The target is a HigA2-like helix-turn-helix domain-containing protein from Pseudomonas. The site on it is mostly helical, with hydrophobic side chains lying beside charged ones, and the binder is a nanobody.

Target sequence: MINAETSSGNVYADLGLADADTMQAKARVVATMLQIIEELRLSFDCTARLAGIPEDELKAILAGQFRSHPLSALERIQKEIQQCTET

Starting nanobody: QVQLVESGGGSVQAGGSLRLSCAASGTTSSLFAMGWFRQAPGKEREGVAALVLFVGYAYYADSVKGRFTVSLDNAKNTVYLQMNSLKPEDTALYYCAAASGIRLGLLDEENYDYWGQGTQVTVSA

In silico complex, binder last:
Amino acid sequence: MINAETSSGNVYADLGLADADTMQAKARVVATMLQIIEELRLSFDCTARLAGIPEDELKAILAGQFRSHPLSALERIQKEIQQCTET
Amino acid sequence: QVQLVESGGGSVQAGGSLRLSCAASGTTSSLFAMGWFRQAPGKEREGVAALVLFVGYAYYADSVKGRFTVSLDNAKNTVYLQMNSLKPEDTALYYCAAASGIRLGLLDEENYDYWGQGTQVTVSA
Repeated sequence: MINAETSSGNVYADLGLADADTMQAKARVVATMLQIIEELRLSFDCTARLAGIPEDELKAILAGQFRSHPLSALERIQKEIQQCTET
Repeated sequence: QVQLVESGGGSVQAGGSLRLSCAASGTTSSLFAMGWFRQAPGKEREGVAALVLFVGYAYYADSVKGRFTVSLDNAKNTVYLQMNSLKPEDTALYYCAAASGIRLGLLDEENYDYWGQGTQVTVSA
């Protein structure tokens, strides 16, 4: 199953964040990134090169530090990684 | 420094359910993931389920998919493993583990930094 199986479905709402819905949407995009990385057995270095971002930035995003990134930016990163599976 | 305490183990008949809990304490703000592992007598310890905490993405071993569910209660710093449709082959010592900092391979025990002492689950036919 691609989707997260958590008790609440939105951990950011559980934490009481005002932007919880936006953060959940971002988290779902990042979860898709993690799934692709694991399925293709990619390294962080290779993934960062595919996404066109520094490795440290990628690691921060995957560790949950994505609040400052617009959803559209995270979606672009996910699409860059996804394209490896479509060719 | 992180401490993990498992609870909820016990004996149940096949087809039954148990819920394991793993309470984390200490410097938990740096945790990336928490996972459940099990070791049956005479076998190597194997990954069962894992959860990437702030992303909410869950990983499951094929042998437990559809039967086990991992979840998080942030208010209590507690991860749960709900085990349904239990089988005798699920009998094992179940361990909670936690990873500080980003990593992959979350069903591989080598990628975890902190470990609980384990809780026994016994499923009788």

All structures and binding effects described here are predicted by computer, and none has been measured at the bench. Residues are numbered sequentially along each chain, without an antibody numbering scheme.

At the start, the binder's CDR2 loop lays V52, V55, Y57 and Y59 along the target helix spanning V30 to E38. In CDR3, I102 and L104 meet the surface around target F44, while the backbone of G105 hydrogen-bonds to target E38. Every mutant is made from the best nanobody so far, called the parent.

## Mutant 1: L104->I

What does L104->I do in CDR3?

Result: The mutant scores about level with the parent, which stays. Leucine touches target I37, E38 and F44, whereas isoleucine keeps only F44. The binder shifts, and gains elsewhere, including a backbone hydrogen bond from its L106 to target E38, may offset the losses.

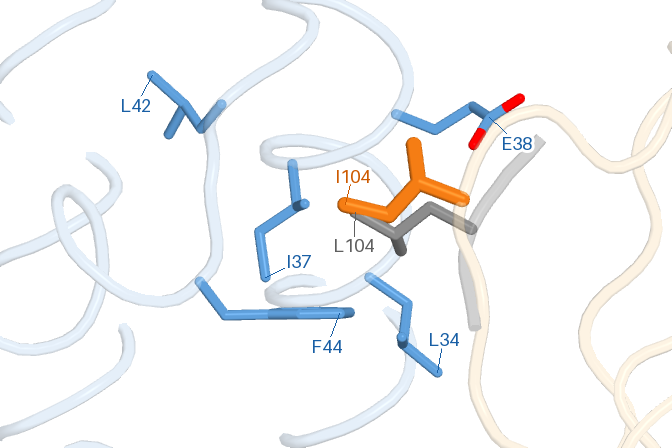
L104->I near target I37, E38 and F44, with the old side chain gray, the new one orange and target residues blue. Each close-up shows one of several predicted models, with close polar atoms joined by dashes; the text counts only contacts that most of the models share.

## Mutant 2: S29->F and G101->D

How does S29->F in CDR1 fare with G101->D in CDR3?

Result: The pair scores above the parent and is carried forward. Neither position holds a steady target contact, before or after. The binder repositions, bringing its Y57 against target L34, its N74 against target V11, and its L106 backbone into a hydrogen bond with target E38. The benefit looks indirect and cannot be assigned to either mutation.

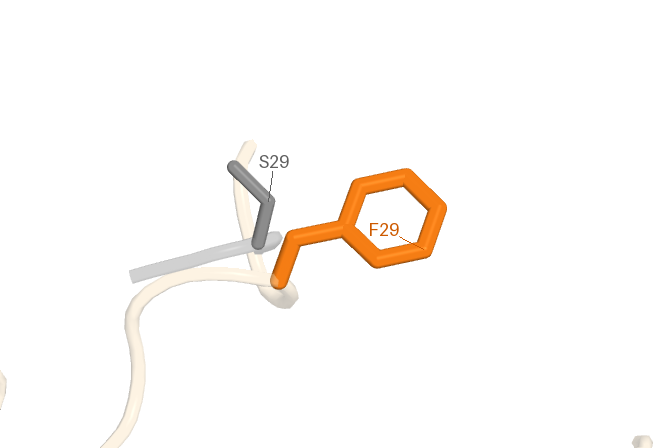
S29->F, with no target residue near enough to show.

## Mutant 3: L51->F and G56->P

What happens when CDR2 takes L51->F and G56->P?

Result: This one scores below the parent. Position 51 still has no steady partner, while proline gains contact with target A27, R28 and A31. The contacts do not explain the drop, though a stiffer loop or extra bulk within the nanobody might.

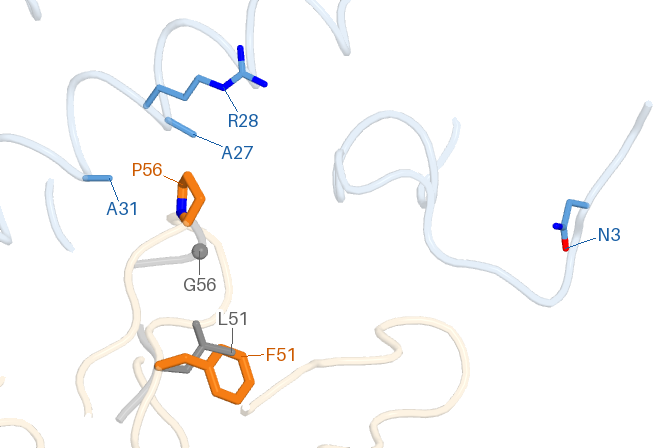
G56->P and L51->F with target N3, A27, R28 and A31.

## Mutant 4: L106->S

What comes of a small, polar side chain in CDR3, through L106->S?

Result: Serine scores far below the parent. Leucine rests against target E38 and bonds to it through the backbone, but serine only grazes it. Binder Y57 and N74 also lose target L34 and V11, respectively. Leucine's side chain may help hold the backbone in bonding position.

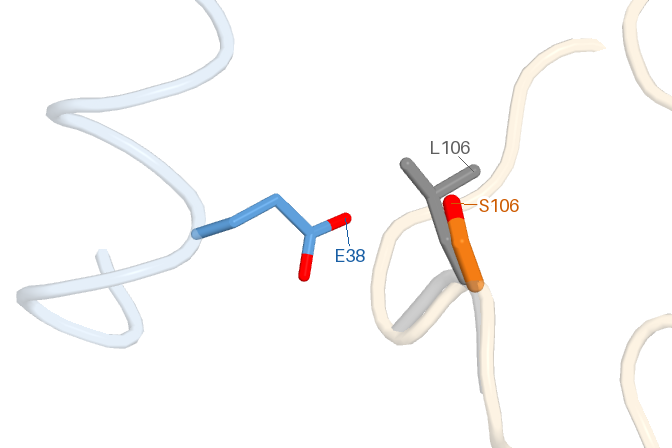
L106->S beside target E38.

## Mutant 5: F54->L and L106->H

How about F54->L in CDR2 together with L106->H in CDR3?

Result: The combination scores far below the parent. L54 keeps the backbone hydrogen bond to target Y12 but loses the ring's packing against Y12, M23 and G64. H106 hydrogen-bonds to target E38, replacing leucine's backbone bond and packing. Either loss could matter.

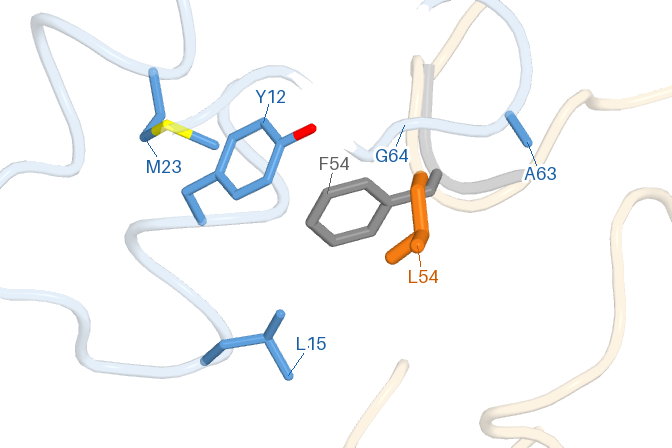
F54->L among target Y12, M23 and G64.

## Mutant 6: G105->D

What does an acidic side chain do in CDR3, with G105->D?

Result: It scores below the parent. The backbone hydrogen bond to target E38 survives, but aspartate puts a negative charge next to that glutamate, and binder L106 loses its hold on E38. Repulsion plausibly adds to the cost of fitting a side chain where glycine has none.

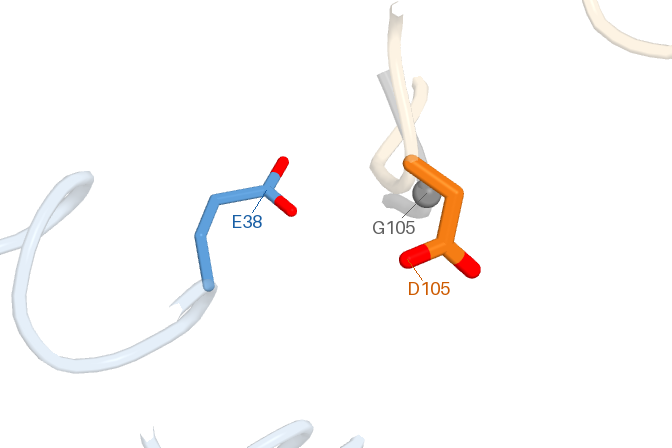
G105->D next to target E38.

## Mutant 7: F32->Y

Does adding a hydroxyl in CDR1, by F32->Y, change anything?

Result: Tyrosine scores above the parent, and this mutant takes its place. Either ring sits against target A63. Elsewhere, binder L104 gains target R41 and binder N74 leaves target V11. No new hydrogen bond to the target appears, so the benefit may come from a subtle adjustment in packing.

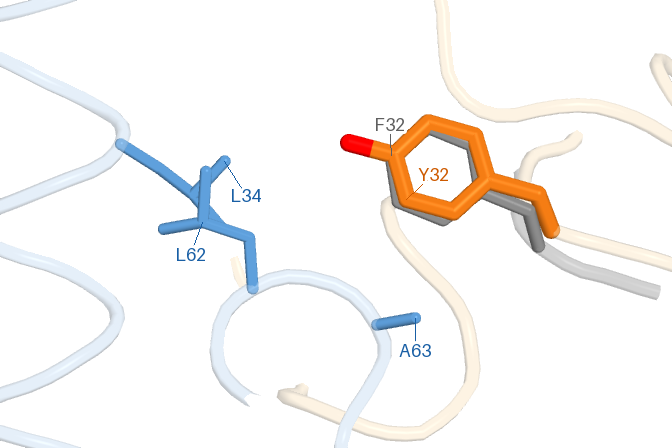
F32->Y with target L34, L62 and A63.

## Mutant 8: V52->E and I102->D

What follows from V52->E in CDR2 and I102->D in CDR3?

Result: The mutant scores far below the parent, and it cannot be placed reliably on the target. In the parent, V52 covers target L34, and I102 nestles among target F44, K59 and L62. Burying charges against these largely nonpolar surfaces is probably costly, though each mutation's share is unknown.

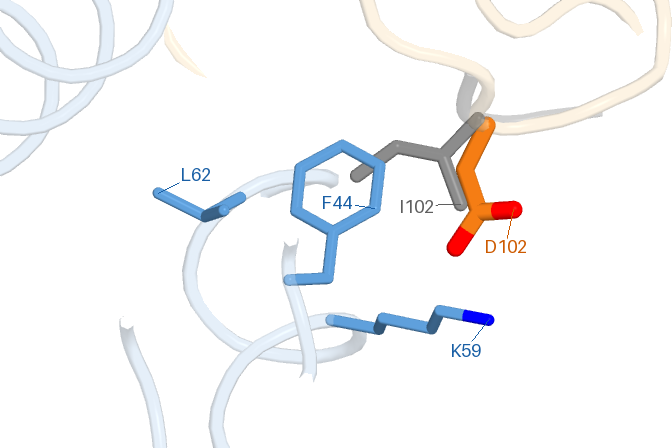
I102->D laid onto the parent's pose, near target F44, K59 and L62.

## Mutant 9: G105->A and L107->V

How does CDR3 respond to G105->A and L107->V?

Result: Together they score far below the parent. Alanine keeps the backbone bond to target E38, and neither residue at 107 makes lasting target contact. However, the binder shifts and its L104 loses target R41, suggesting a change in loop shape.

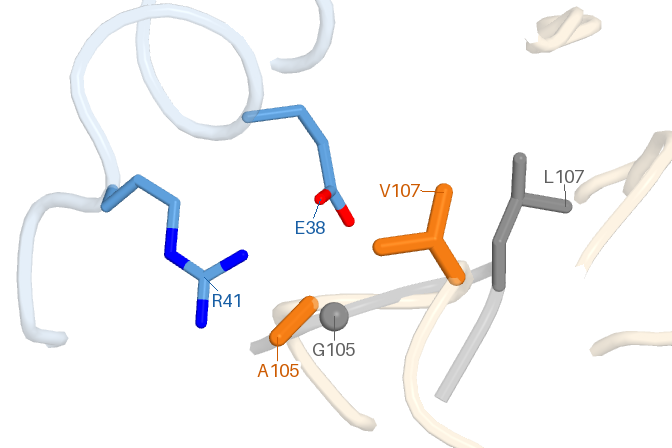
G105->A and L107->V with target E38 and R41.

## Mutant 10: L51->G and L106->F

What if L51->G in CDR2 accompanies L106->F in CDR3?

Result: This design scores far below the parent. F106 retains leucine's packing and backbone bond with target E38, and position 51 still lacks steady contact. Binder L104 loses target R41, but that hardly explains so large a fall, and either mutation could be responsible.

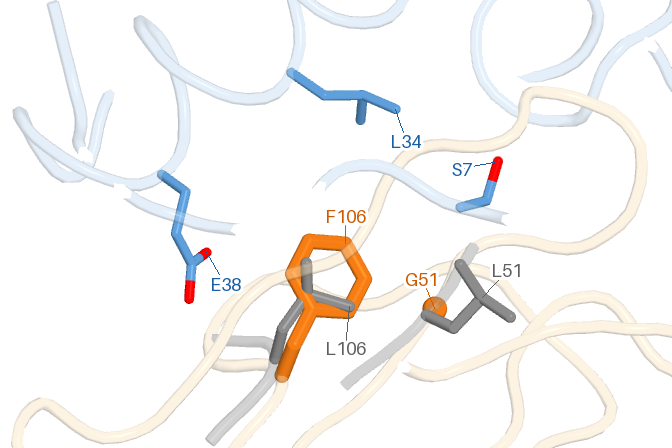
L106->F and L51->G with target S7, L34 and E38.

## Mutant 11: L51->Y and I102->V

Where do L51->Y in CDR2 and I102->V in CDR3 leave the design?

Result: It scores below the parent. Y51 just brushes target S7. The shorter V102 keeps target F44 but trades K59 and L62 for A63, while binder L104 moves from target R41 to S43. Valine may fill this patch less well, although its effect is not isolated.

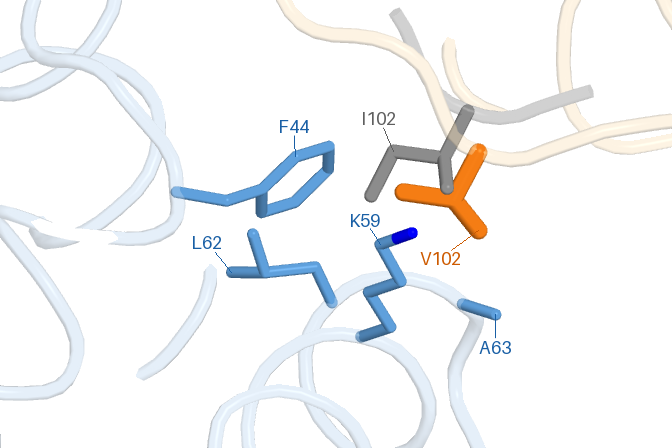
I102->V among target F44, K59, L62 and A63.

## Mutant 12: V52->L and G105->E

What is the effect of V52->L in CDR2 plus G105->E in CDR3?

Result: The pair scores far below the parent. L52 still meets target L34, but E105 loses the backbone bond to target E38 and only skims F44. In the shifted complex, binder I102 leaves target F44 and L62, and binder L104 leaves target I37. New contacts, including a hydrogen bond from binder Y57 to target E38, apparently fail to compensate.

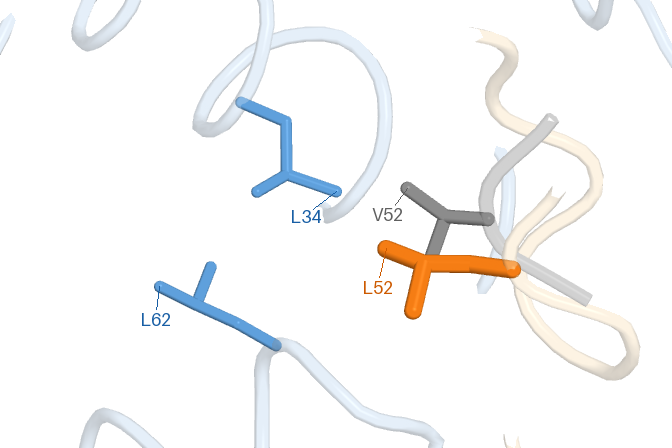
V52->L near target L34 and L62.

## Mutant 13: Y57->R and I102->L

How do Y57->R in CDR2 and I102->L in CDR3 work together?

Result: They score far below the parent. Arginine keeps target A31 and Q35, adding a hydrogen bond to Q35, but gives up L34. L102 has the same partners as isoleucine. As the binder moves, its V55 exchanges target V30 and L34 for A27. Poorer coverage of this helix may be the cost, whichever mutation causes it.

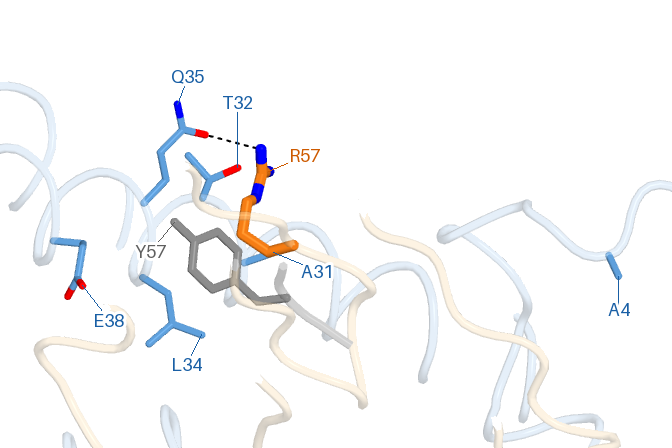
Y57->R alongside target A31, L34 and Q35.

## Mutant 14: Y59->F

What happens when Y59->F removes a hydroxyl from CDR2?

Result: Phenylalanine scores below the parent. Tyrosine lightly touches target E38 and E39, and phenylalanine brushes only E38. The hydroxyl may suit this acidic edge, though such faint contacts are thin evidence.

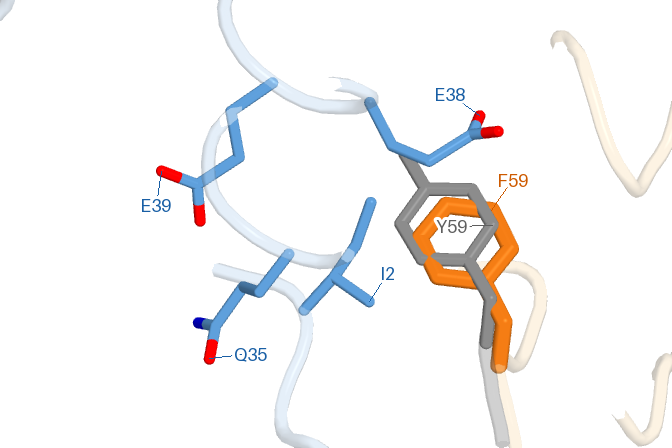
Y59->F near target Q35, E38 and E39.

## Mutant 15: L107->V

What does CDR3's L107->V do on its own?

Result: Alone, it scores below the parent. Neither side chain steadily touches the target, yet binder L104 swaps target R41 for S43, so L107 may support the loop. The larger drop in mutant 9 suggests that G105->A carries a cost of its own.

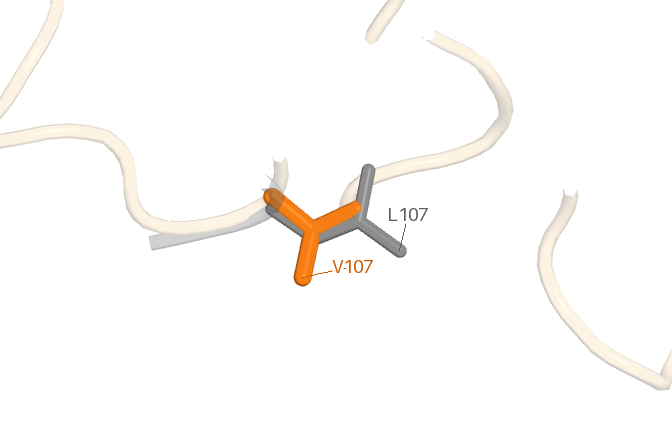
L107->V, with no target residue close enough to appear.

## Mutant 16: R103->K

Does exchanging positive side chains in CDR3, with R103->K, matter?

Result: The mutant scores about the same as the parent and is not kept. Both side chains merely graze target F44, which fits a minor role at the interface. Binder N74 regains target V11 without evident benefit.

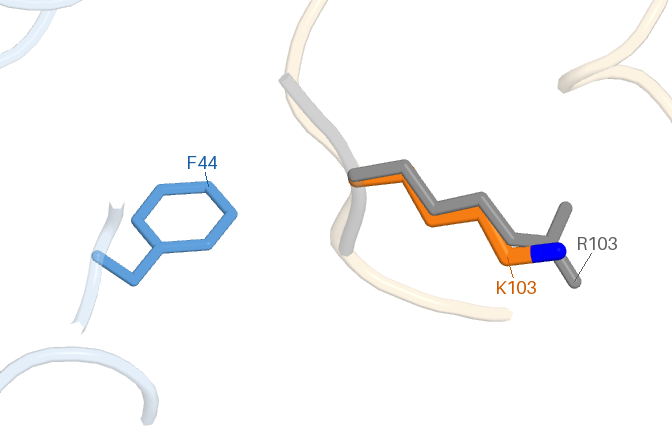
R103->K beside target F44.

## Mutant 17: V55->T and L104->I

What about V55->T in CDR2 combined with L104->I in CDR3?

Result: This mutant scores far below the parent. Threonine keeps target V30 and L34 but loses A31, while position 104 trades target E38 for S43. A hydroxyl on a hydrophobic surface is a plausible penalty. L104->I makes little difference in mutant 1, but that has a different parent, so threonine's role remains an inference.

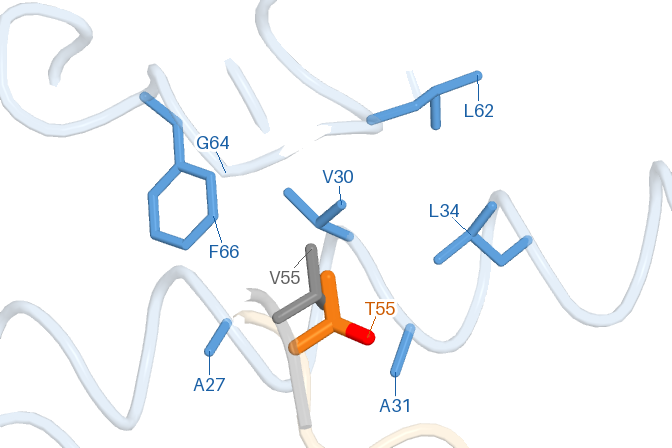
V55->T among target A27, V30, A31 and L34.

## Mutant 18: F54->G and Y57->F

How does CDR2 take F54->G and Y57->F?

Result: The pair scores above the parent and is carried forward. G54 preserves the backbone hydrogen bond to target Y12, which needs no side chain, and F57 covers target A31, L34 and Q35 as tyrosine does. The binder settles differently. Glycine's flexibility or the less polar ring could help, but their effects cannot be separated.

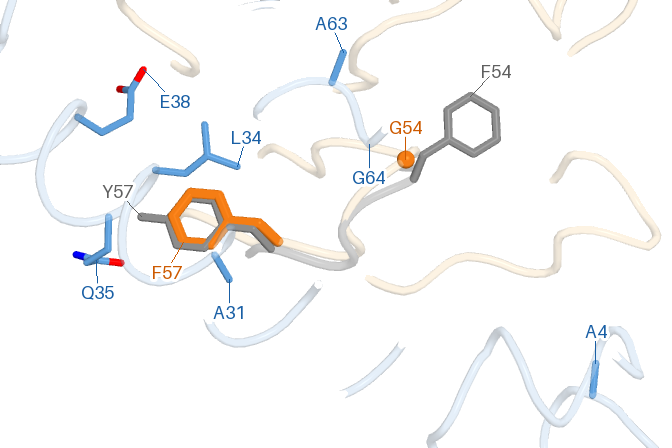
Y57->F and F54->G with target A31, L34, Q35, A63 and G64.

## Mutant 19: G105->N and L106->A

What do the neighboring CDR3 mutations G105->N and L106->A bring?

Result: The design scores far below the parent. N105 keeps its backbone bond to target E38, but A106 loses its own and hardly reaches that residue. The binder shifts, and target R41 loses both its packing with binder L104 and a salt bridge to binder D108. Both mutations may disturb the loop's fit.

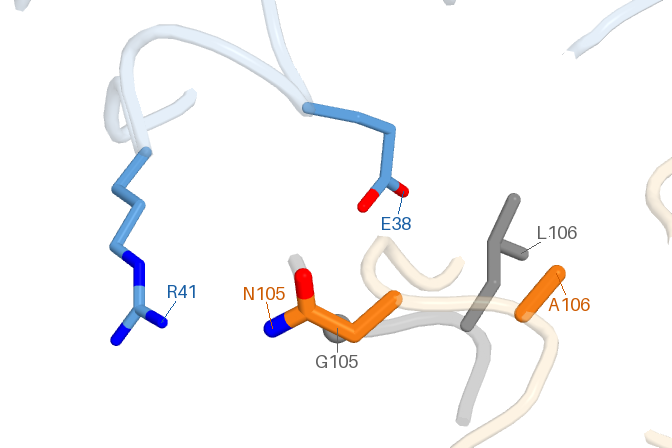
G105->N and L106->A near target E38 and R41.

## What this target wants

The best design is mutant 18, which scores far above the starting nanobody and has a confidently predicted interface. It carries S29->F, F32->Y, F54->G, Y57->F and G101->D.

Final nanobody: QVQLVESGGGSVQAGGSLRLSCAASGTTFSLYAMGWFRQAPGKEREGVAALVLGVGFAYYADSVKGRFTVSLDNAKNTVYLQMNSLKPEDTALYYCAAASDIRLGLLDEENYDYWGQGTQVTVSA

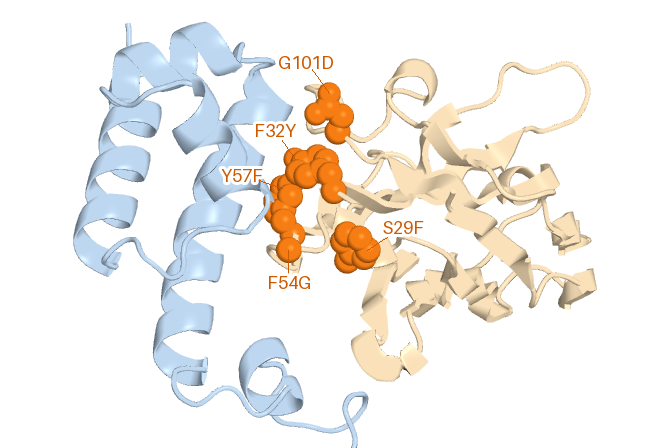
The final complex, with the target pale blue, the binder pale orange and side chains that differ from the start as orange spheres.

The predictions favor hydrophobic coverage of the target helix around V30, A31 and L34, supplied by binder V52, V55 and an aromatic ring at 57. Binder position 54 bonds to target Y12 through its backbone, so glycine can serve there, at least alongside F57. Tyrosine is preferred to phenylalanine at binder 32, against target A63, and at binder 59, beside target E38 and E39.

In CDR3, they favor aliphatic side chains: I102 against target F44, K59 and L62, and L104 against target I37, E38, R41 and F44. Glycine at 105 and leucine at 106 present their backbones to target E38, and every mutant that alters either scores below its parent. Binder D108 supplies a negative partner for target R41.

The changes to avoid, by these predictions, are charged or polar groups on the hydrophobic patches, a negative charge next to target E38, and any side chain at binder 105. Residues without steady target contact also deserve care: binder L107 is preferred to valine, and every mutant involving binder L51 scores lower, although L51 is never changed alone.